Nanobody design against a bacterial PilT protein domain

The target is a bacterial PilT protein domain protein, and the binder is a nanobody (VHH), numbered sequentially along its chain rather than by an antibody scheme.

Target sequence: MKSYVFDTNILLRYFLEDLEIHYAKAVEVVREIEDEKAIGRLSIVVVAETIWTFGSVYKLNRNIILEQLLQLIALKNMRIIETKKNILMEVLKKMIKNKFDFVDNYLSEIASKKEIFSFDKDFEKLFR

Starting nanobody: EVQLVESGGGLVQAGGSLRLSCVASGITLGNGYTAWYRQPPGNERDWVATIFRGDINYADSVKGRFTVSRDNAKNTLYLQMNSLEPEDTATYYCWDPRNQIWGQGTLVTVSS

A model of the two together, with the target as the first chain:
Amino acid sequence: MKSYVFDTNILLRYFLEDLEIHYAKAVEVVREIEDEKAIGRLSIVVVAETIWTFGSVYKLNRNIILEQLLQLIALKNMRIIETKKNILMEVLKKMIKNKFDFVDNYLSEIASKKEIFSFDKDFEKLFR
Amino acid sequence: EVQLVESGGGLVQAGGSLRLSCVASGITLGNGYTAWYRQPPGNERDWVATIFRGDINYADSVKGRFTVSRDNAKNTLYLQMNSLEPEDTATYYCWDPRNQIWGQGTLVTVSS
């Protein structure tokens, strides 16, 4: 079965629907994954960069990209490279409900409160 | 050939208004991502406003004074600028990432 590793640029073209040729190619690949004819592989560093770029470069509401990422990641044939899919999905769901960045939310899902070494007094709010 | 052409700039007194236009050719603006940027004299290019589908966002410095709109029949993006301040003096650009090219810009000068 064919396997695709997604980079940040592909995700941006897909979600922004810009650069029509690149968008059409991204849609074709996502359809193959939806149809279970291919496997998509997604890195958490690419997810983090995509979220940051959407807000910081494109000046768009981050919840738009978070909801779209959740839909993409929920596809059966989407795989997360570094961690379990449900961990990343919980990170994104947390980000919709708070103002902490991706890294803070991710750390809160992979480490206990006692393990966290941080100078940010507000970090404890992520363990509620 | 894909082009973005800005117009409507000029000299205006503080408190005045201007409407800038960005006419696209070679592409259809549609509901795609388009933005306004400005470059004050001797400074970096600053983000002004973004429109993407139904989502419109403004820089804090222009919120409440500037309004973005789009006329798809004319393939044109607008920036309505009200209550202009001298700090709004800049060359204004529209940007569409699909062509990865900026327009030539239109100069806005706001006098005190």

The site combines the target's helical residues Phe15, Leu16, Phe54, Tyr58, Ile64 and Gln68 with two loop segments, Glu17–Asp18 and Lys59–Asn61. Every structure here, and every gain, loss or tie, is a computational estimate rather than a measurement.

1. Asn31Thr changes a CDR1 residue that has no steady contact with the target. Introducing it is predicted to leave binding about the same. Threonine makes no lasting contact either, which probably explains the indifference, and the starting design remains the running best.

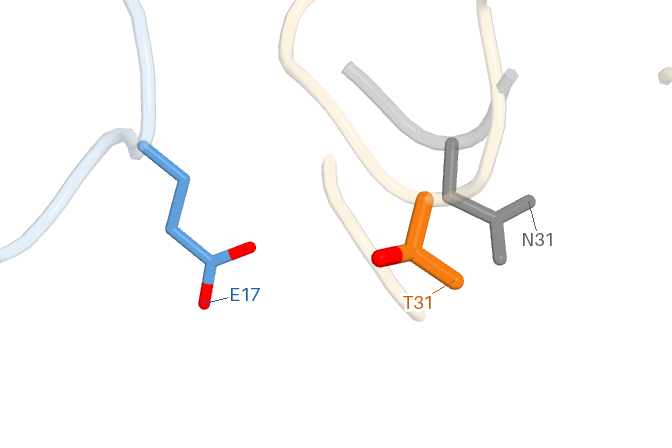
Asn31Thr near target Glu17, with the old side chain gray, the new one orange and target residues blue. In every panel, a dashed line is a polar contact in that particular model; the text goes by what most predictions agree on, which may be fewer bonds.

2. Phe52Trp + Pro97Glu replaces a CDR2 ring lying on target Leu16 and Leu60 and a CDR3 proline resting on target Tyr58. Predicted binding is preserved, and the running best stays. Trp52 adds a hydrogen bond to the Leu16 backbone and reaches Phe54 and Ile64. Glu97 forms a salt bridge with target Arg13 and a hydrogen bond with Tyr58, but sits near the like-charged Asp18, so gains and costs may cancel.

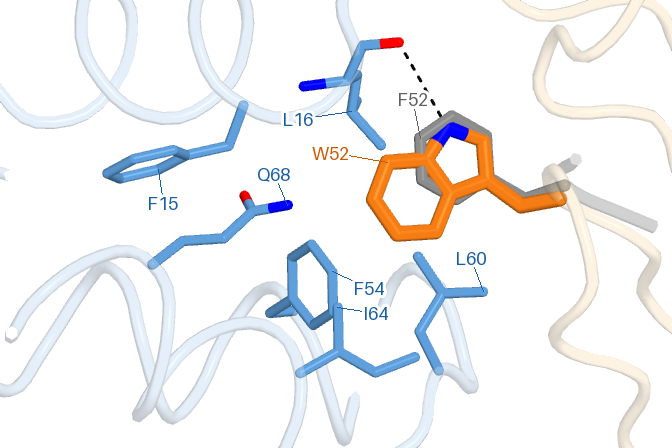
Phe52Trp among target Leu16, Phe54, Leu60 and Ile64.

3. Pro97Gln alters only the proline on target Tyr58. As modeled, it appears to enhance binding, and the variant becomes the running best. Gln97 packs against target Asp18 and hydrogen-bonds to it; a neutral amide can plausibly pair with that carboxylate without the repulsion glutamate risks. CDR2 also gains contacts, including a hydrogen bond from Arg53 to the target's Phe15 backbone.

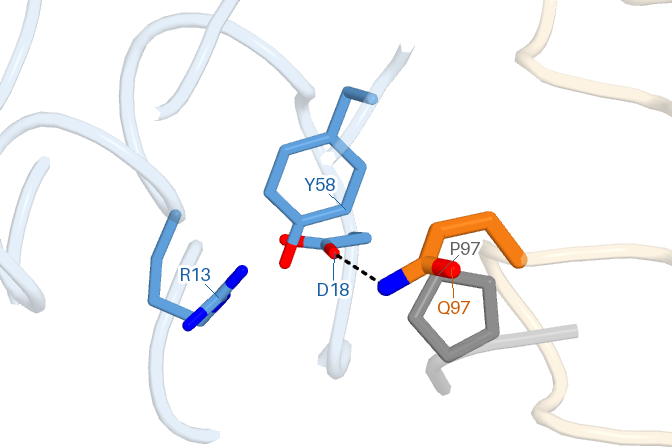
Pro97Gln with target Arg13, Asp18 and Tyr58.

4. Tyr33Val + Ile56Thr + Gln100Asp touches all three CDRs. Tyr33 lies on target Tyr58 and Leu60 and hydrogen-bonds to the Tyr58 backbone, Ile56 has no steady contact, and Gln100 rests on target Leu19. Following these substitutions, the complex is predicted to be more stable, and all three are carried forward. Val33 keeps only Leu60 and Asp100 has no steady partner, but the Thr56 backbone and Asp55 now hydrogen-bond to target Asn61, with Asn57 packing alongside. That network may outweigh the lost contacts, though no single substitution can be credited.

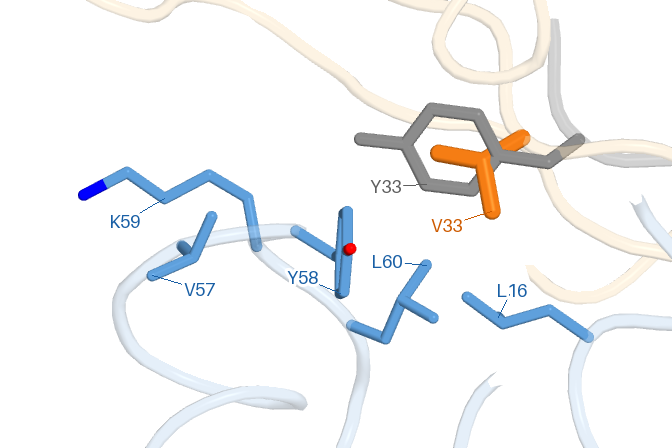
Tyr33Val beside target Leu16, Tyr58 and Leu60.

5. Phe52Gln puts an amide in place of the ring, which now touches target Leu16, Leu60 and Ile64. Introducing it is expected to lower binding sharply. Gln52 hydrogen-bonds to the Leu16 backbone but loses Ile64, and the bonds from Arg53 to Phe15 and from Asp55 to Asn61 disappear. One polar contact seems poor compensation for an aromatic face on a hydrophobic patch.

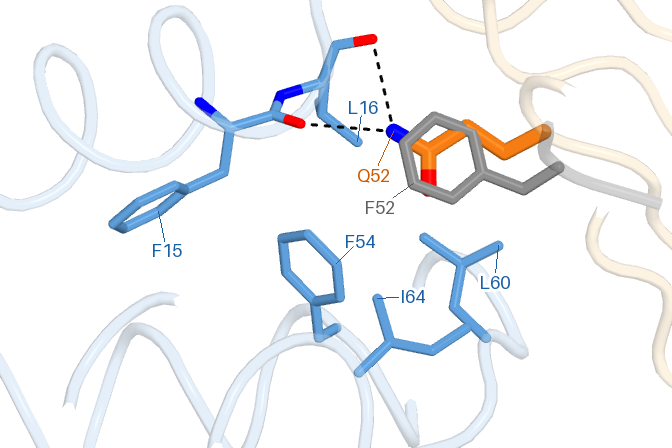
Phe52Gln with target Leu16, Leu60 and Ile64.

6. Phe52Trp, this time alone, enlarges the same ring on target Leu16, Leu60 and Ile64. Predicted binding is impaired. The indole again reaches Phe54 and the Leu16 backbone, but Val33 leaves Leu60, and the same Arg53 and Asp55 hydrogen bonds are lost. In this background, the extra bulk probably unsettles its neighbors.

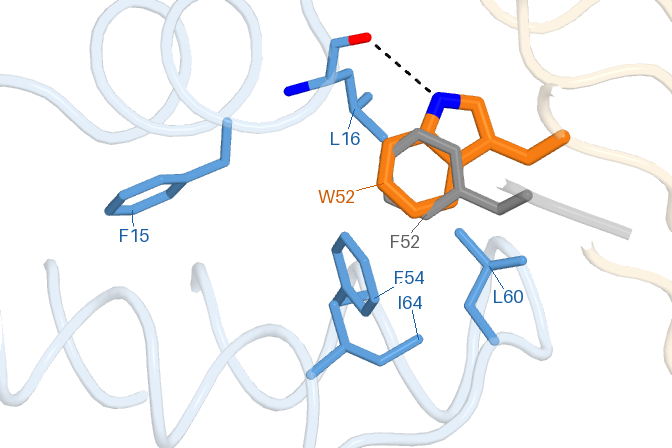
Phe52Trp with target Leu16, Phe54, Leu60 and Ile64.

7. Asp55His + Trp95Val + Gln97Ile replaces an aspartate that bonds to target Asn61 and touches Ile64, a tryptophan grazing Tyr58, and the glutamine that bonds to Asp18 and now lies on Tyr58. The modeled combination appears to weaken binding. His55 keeps only Ile64, Val95 has no steady contact, and Ile97 packs on target Val57 and Tyr58. The hydrogen bonds to Asn61 and Asp18 are gone, and the added hydrophobic packing apparently cannot replace them.

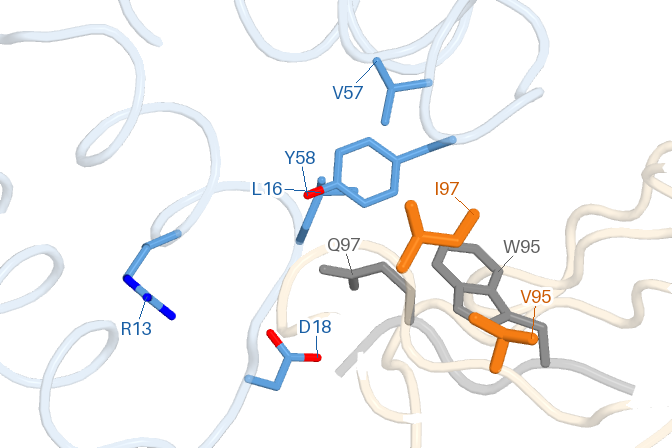
Gln97Ile and Trp95Val near target Asp18, Val57 and Tyr58.

8. Val33Ile + Trp95Tyr changes the valine on target Leu60 and the tryptophan that only brushes Tyr58. Following these substitutions, the computed complex is more stable, making this the running best. Ile33 spans target Leu16, Tyr58 and Leu60, whereas Tyr95 has no steady contact. Better filling of the hydrophobic patch by one extra carbon is the likely explanation, although neither substitution is tested alone.

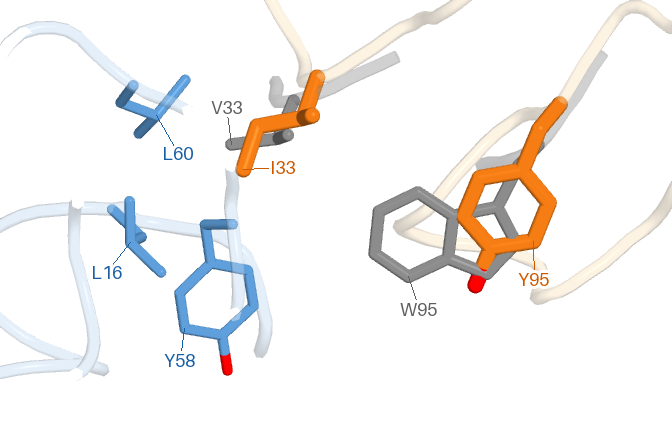
Val33Ile and Trp95Tyr with target Leu16, Tyr58 and Leu60.

9. Asn57Tyr replaces a CDR2 amide that hydrogen-bonds to the target's Lys59 backbone and packs on Asn61. Introducing it is predicted to lower binding greatly. The variant cannot be placed confidently on the target, so there are no contacts to interpret; a large ring may simply not fit against this loop.

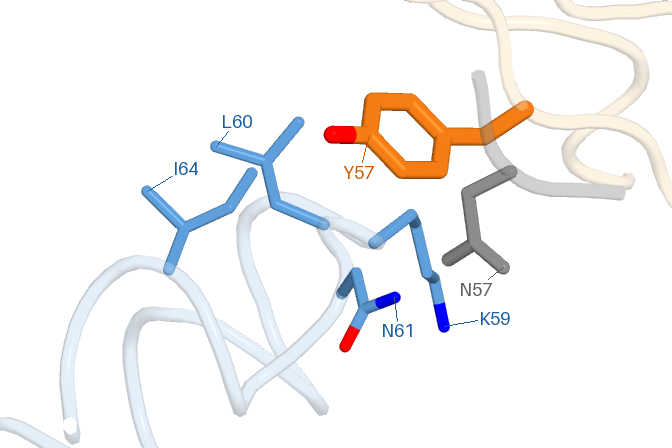
Asn57Tyr beside target Lys59, Leu60 and Asn61.

10. Asp55Ile removes the carboxylate that bonds to target Asn61, from a residue that also touches Ile64. Binding under this substitution is predicted to suffer. Ile55 retains Ile64 but cannot make the side-chain hydrogen bond, and the Thr56 backbone lets go of Asn61 too. As with histidine here, contact with Ile64 seems insufficient without the hold on Asn61.

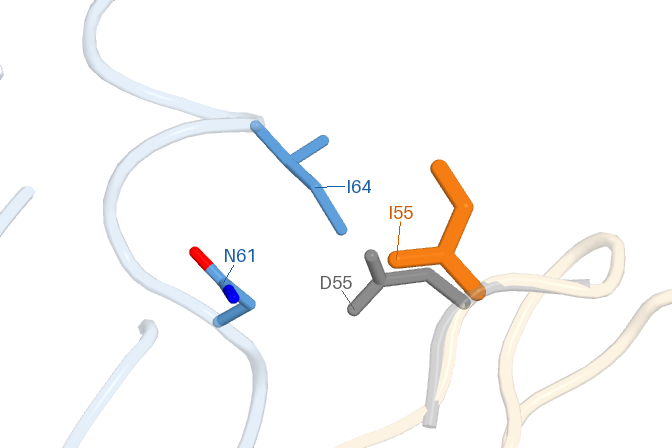
Asp55Ile with target Asn61 and Ile64.

11. Asn57Gln adds one methylene to the amide bonded to the target's Lys59 backbone. In the model, this appears to impair binding. Gln57 packs on Leu60 and Asn61 but misses the hydrogen bond, while Thr50 and Thr56 lose their contacts with the same loop. Length therefore seems to matter even when the chemistry is conserved.

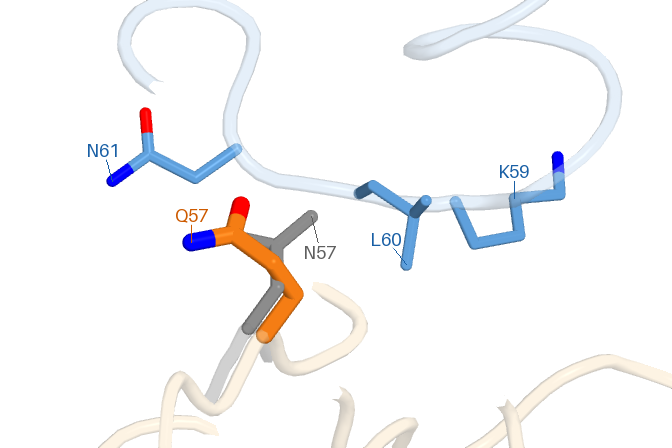
Asn57Gln against target Lys59, Leu60 and Asn61.

12. Arg53Lys + Thr56Trp + Arg98Ser changes three polar residues. Arg53 pairs with target Glu17 and bonds to the Phe15 backbone, Thr56 bonds through its backbone to Asn61, and Arg98 bonds to the Glu17 backbone. The resulting complex is predicted to be far less stable. Lys53 keeps only the salt bridge, Trp56 has no steady contact, Ser98 merely grazes Asp18, and Asp55 and Asn57 come off Asn61. Loosening both target loops at once probably explains the size of the drop.

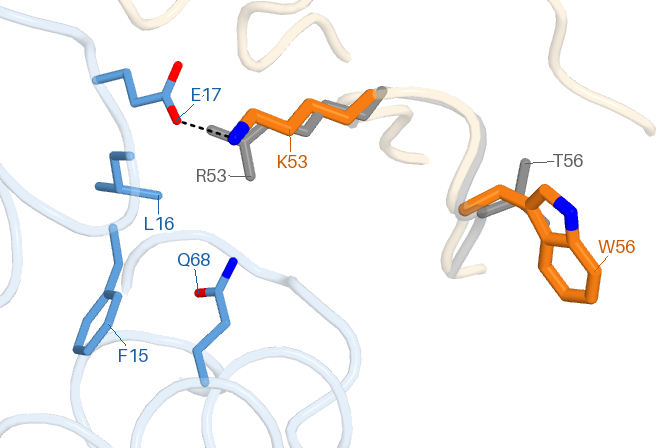
Arg53Lys and Thr56Trp with target Phe15, Glu17 and Gln68.

13. Phe52Asp + Asp55Asn replaces the ring on target Leu16 and Leu60 and neutralizes the partner of Asn61. Introducing the pair is expected to lower binding severely. No reliable binding pose emerges. A charge on the hydrophobic patch is the likelier culprit, but the effect of Asn55 cannot be separated out.

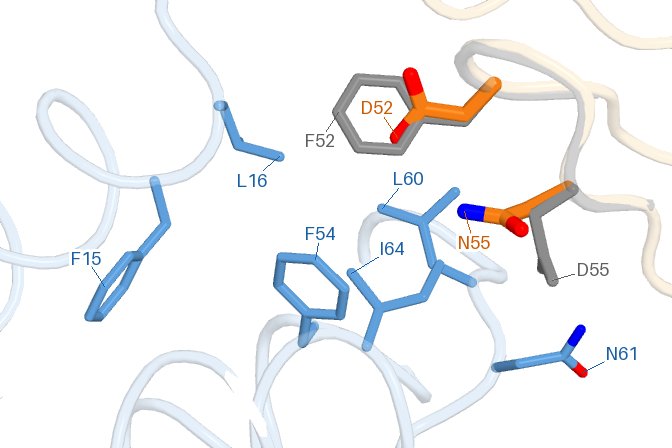
Phe52Asp and Asp55Asn, laid onto the earlier design's pose, near target Leu16, Leu60 and Asn61.

14. Thr50Asp + Gln97Met changes a CDR2 threonine resting on target Lys59 and the glutamine between Asp18 and Tyr58. Predicted binding is greatly impaired, and the pose is again uncertain. Methionine lacks the amide that bonds to Asp18, and aspartate may be hard to bury even near a lysine; either could be responsible.

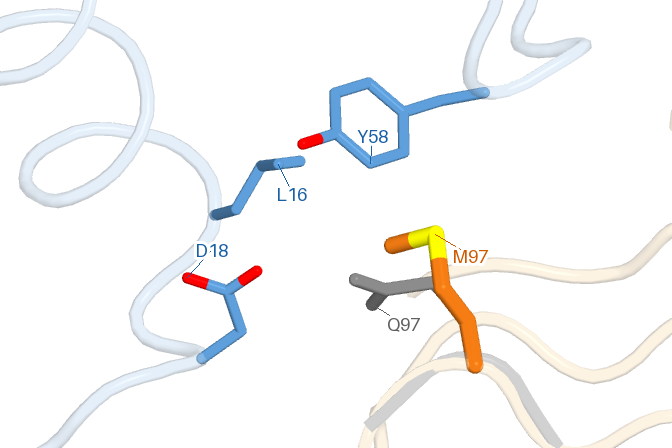
Gln97Met, laid onto the earlier design's pose, with target Leu16, Asp18 and Tyr58.

15. Phe52Leu swaps the ring on target Leu16 and Leu60 for an aliphatic side chain. The modeled substitution appears to weaken binding substantially. Leu52 touches only Leu60, Arg53 loses its salt bridge to Glu17, and Asp55 comes away from Asn61. Hydrophobicity alone seems inadequate: phenylalanine's size and shape probably also position the surrounding loop.

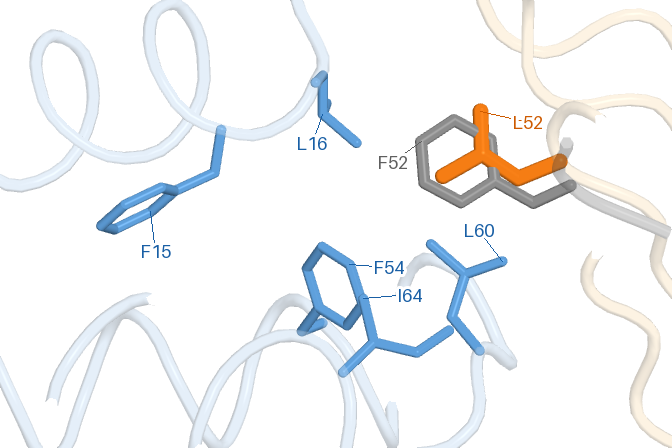
Phe52Leu among target Leu16, Phe54 and Leu60.

16. Asn57Asp + Gln97Arg charges the two amides that bond to the target's Lys59 backbone and Asp18, respectively. Following the pair, the computed complex is much less stable, with no trustworthy pose. Both charges look complementary on paper, but aspartate cannot donate a hydrogen bond as asparagine can, and Arg97 could be repelled by target Arg13. Both explanations remain conjecture.

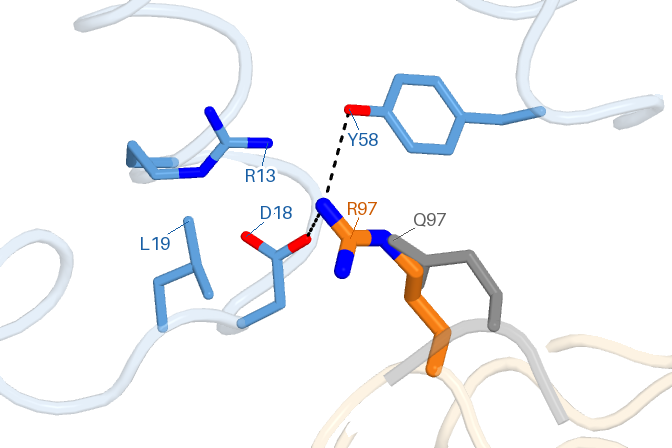
Gln97Arg with target Arg13, Asp18 and Tyr58.

17. Thr50Tyr + Asn57His puts rings in place of two small residues that contact target Lys59. Introducing them is predicted to lower binding steeply. The model finds no convincing placement for this variant. Crowding against the Lys59–Asn61 loop is plausible, and would fit the earlier results with larger residues at position 57.

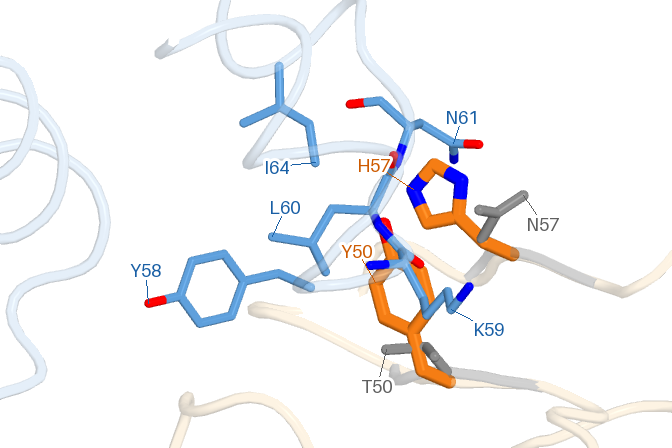
Thr50Tyr and Asn57His, laid onto the earlier design's pose, beside target Lys59, Leu60 and Asn61.

18. Phe52Ser + Thr56Gln + Arg98Ile alters the ring on target Leu16 and Leu60 and the residues bonded to Asn61 and the Glu17 backbone. Predicted binding is heavily impaired. Ser52 reaches only Leu60, while Gln56 preserves the backbone bond to Asn61. Ile98 trades its predecessor's hydrogen bond for packing on Asp18 and Leu19, and Gln97 loses its bond to Asp18. Losing the ring probably contributes, given the single substitutions at position 52.

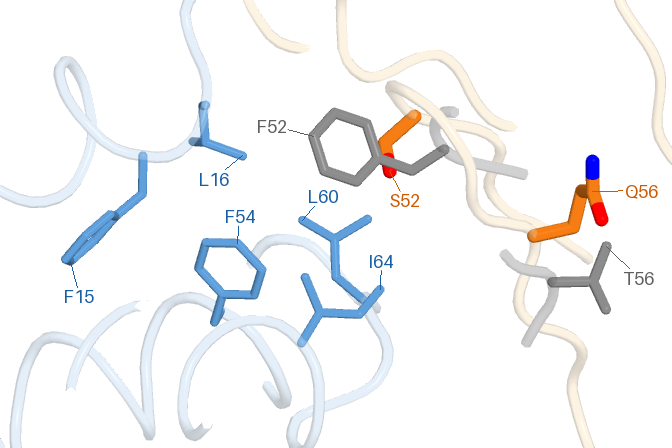
Phe52Ser and Thr56Gln near target Leu16, Leu60 and Ile64.

The best design overall is variant 8, which carries Tyr33Ile + Ile56Thr + Trp95Tyr + Pro97Gln + Gln100Asp. It is predicted to bind far better than the starting nanobody, and its interface is modeled with confidence.

Final nanobody: EVQLVESGGGLVQAGGSLRLSCVASGITLGNGITAWYRQPPGNERDWVATIFRGDTNYADSVKGRFTVSRDNAKNTLYLQMNSLEPEDTATYYCYDQRNDIWGQGTLVTVSS

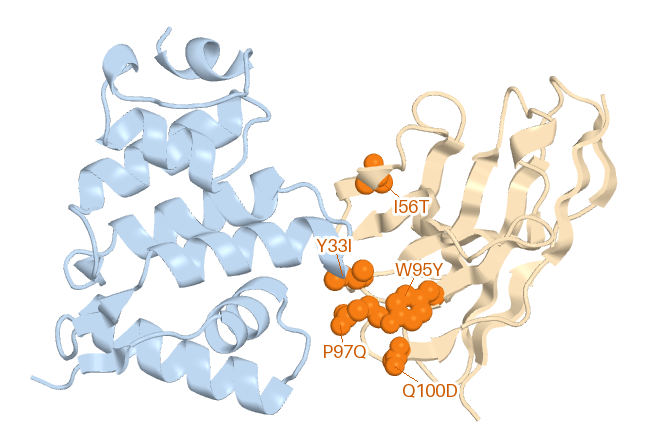
The final complex, with the target pale blue, the binder pale orange and the side chains that differ from the start as orange spheres.

The predictions favor a closely fitted hydrophobic center flanked by hydrogen bonds. The target's Leu16, Tyr58 and Leu60 are best covered by phenylalanine at binder position 52 and a medium-sized branched side chain, isoleucine, at 33. Along the target's Lys59–Asn61 loop, the favored residues are short and polar: Asp55 and the Thr56 backbone for Asn61, and Asn57 for the Lys59 backbone, with Thr50 and framework Trp47 packing on Lys59. At the acidic loop, Arg53 and Arg98 hold Glu17, and a neutral amide at 97 suits Asp18.

The predictions argue against smaller or polar residues at 52, where even tryptophan brings no gain, against lengthening Asn57, and against trading the hydrogen bonds to Asn61 for hydrophobic contact. Charge or bulk at 50 and a hydrophobic or basic residue at 97 also look unfavorable, though that evidence comes only from combined substitutions.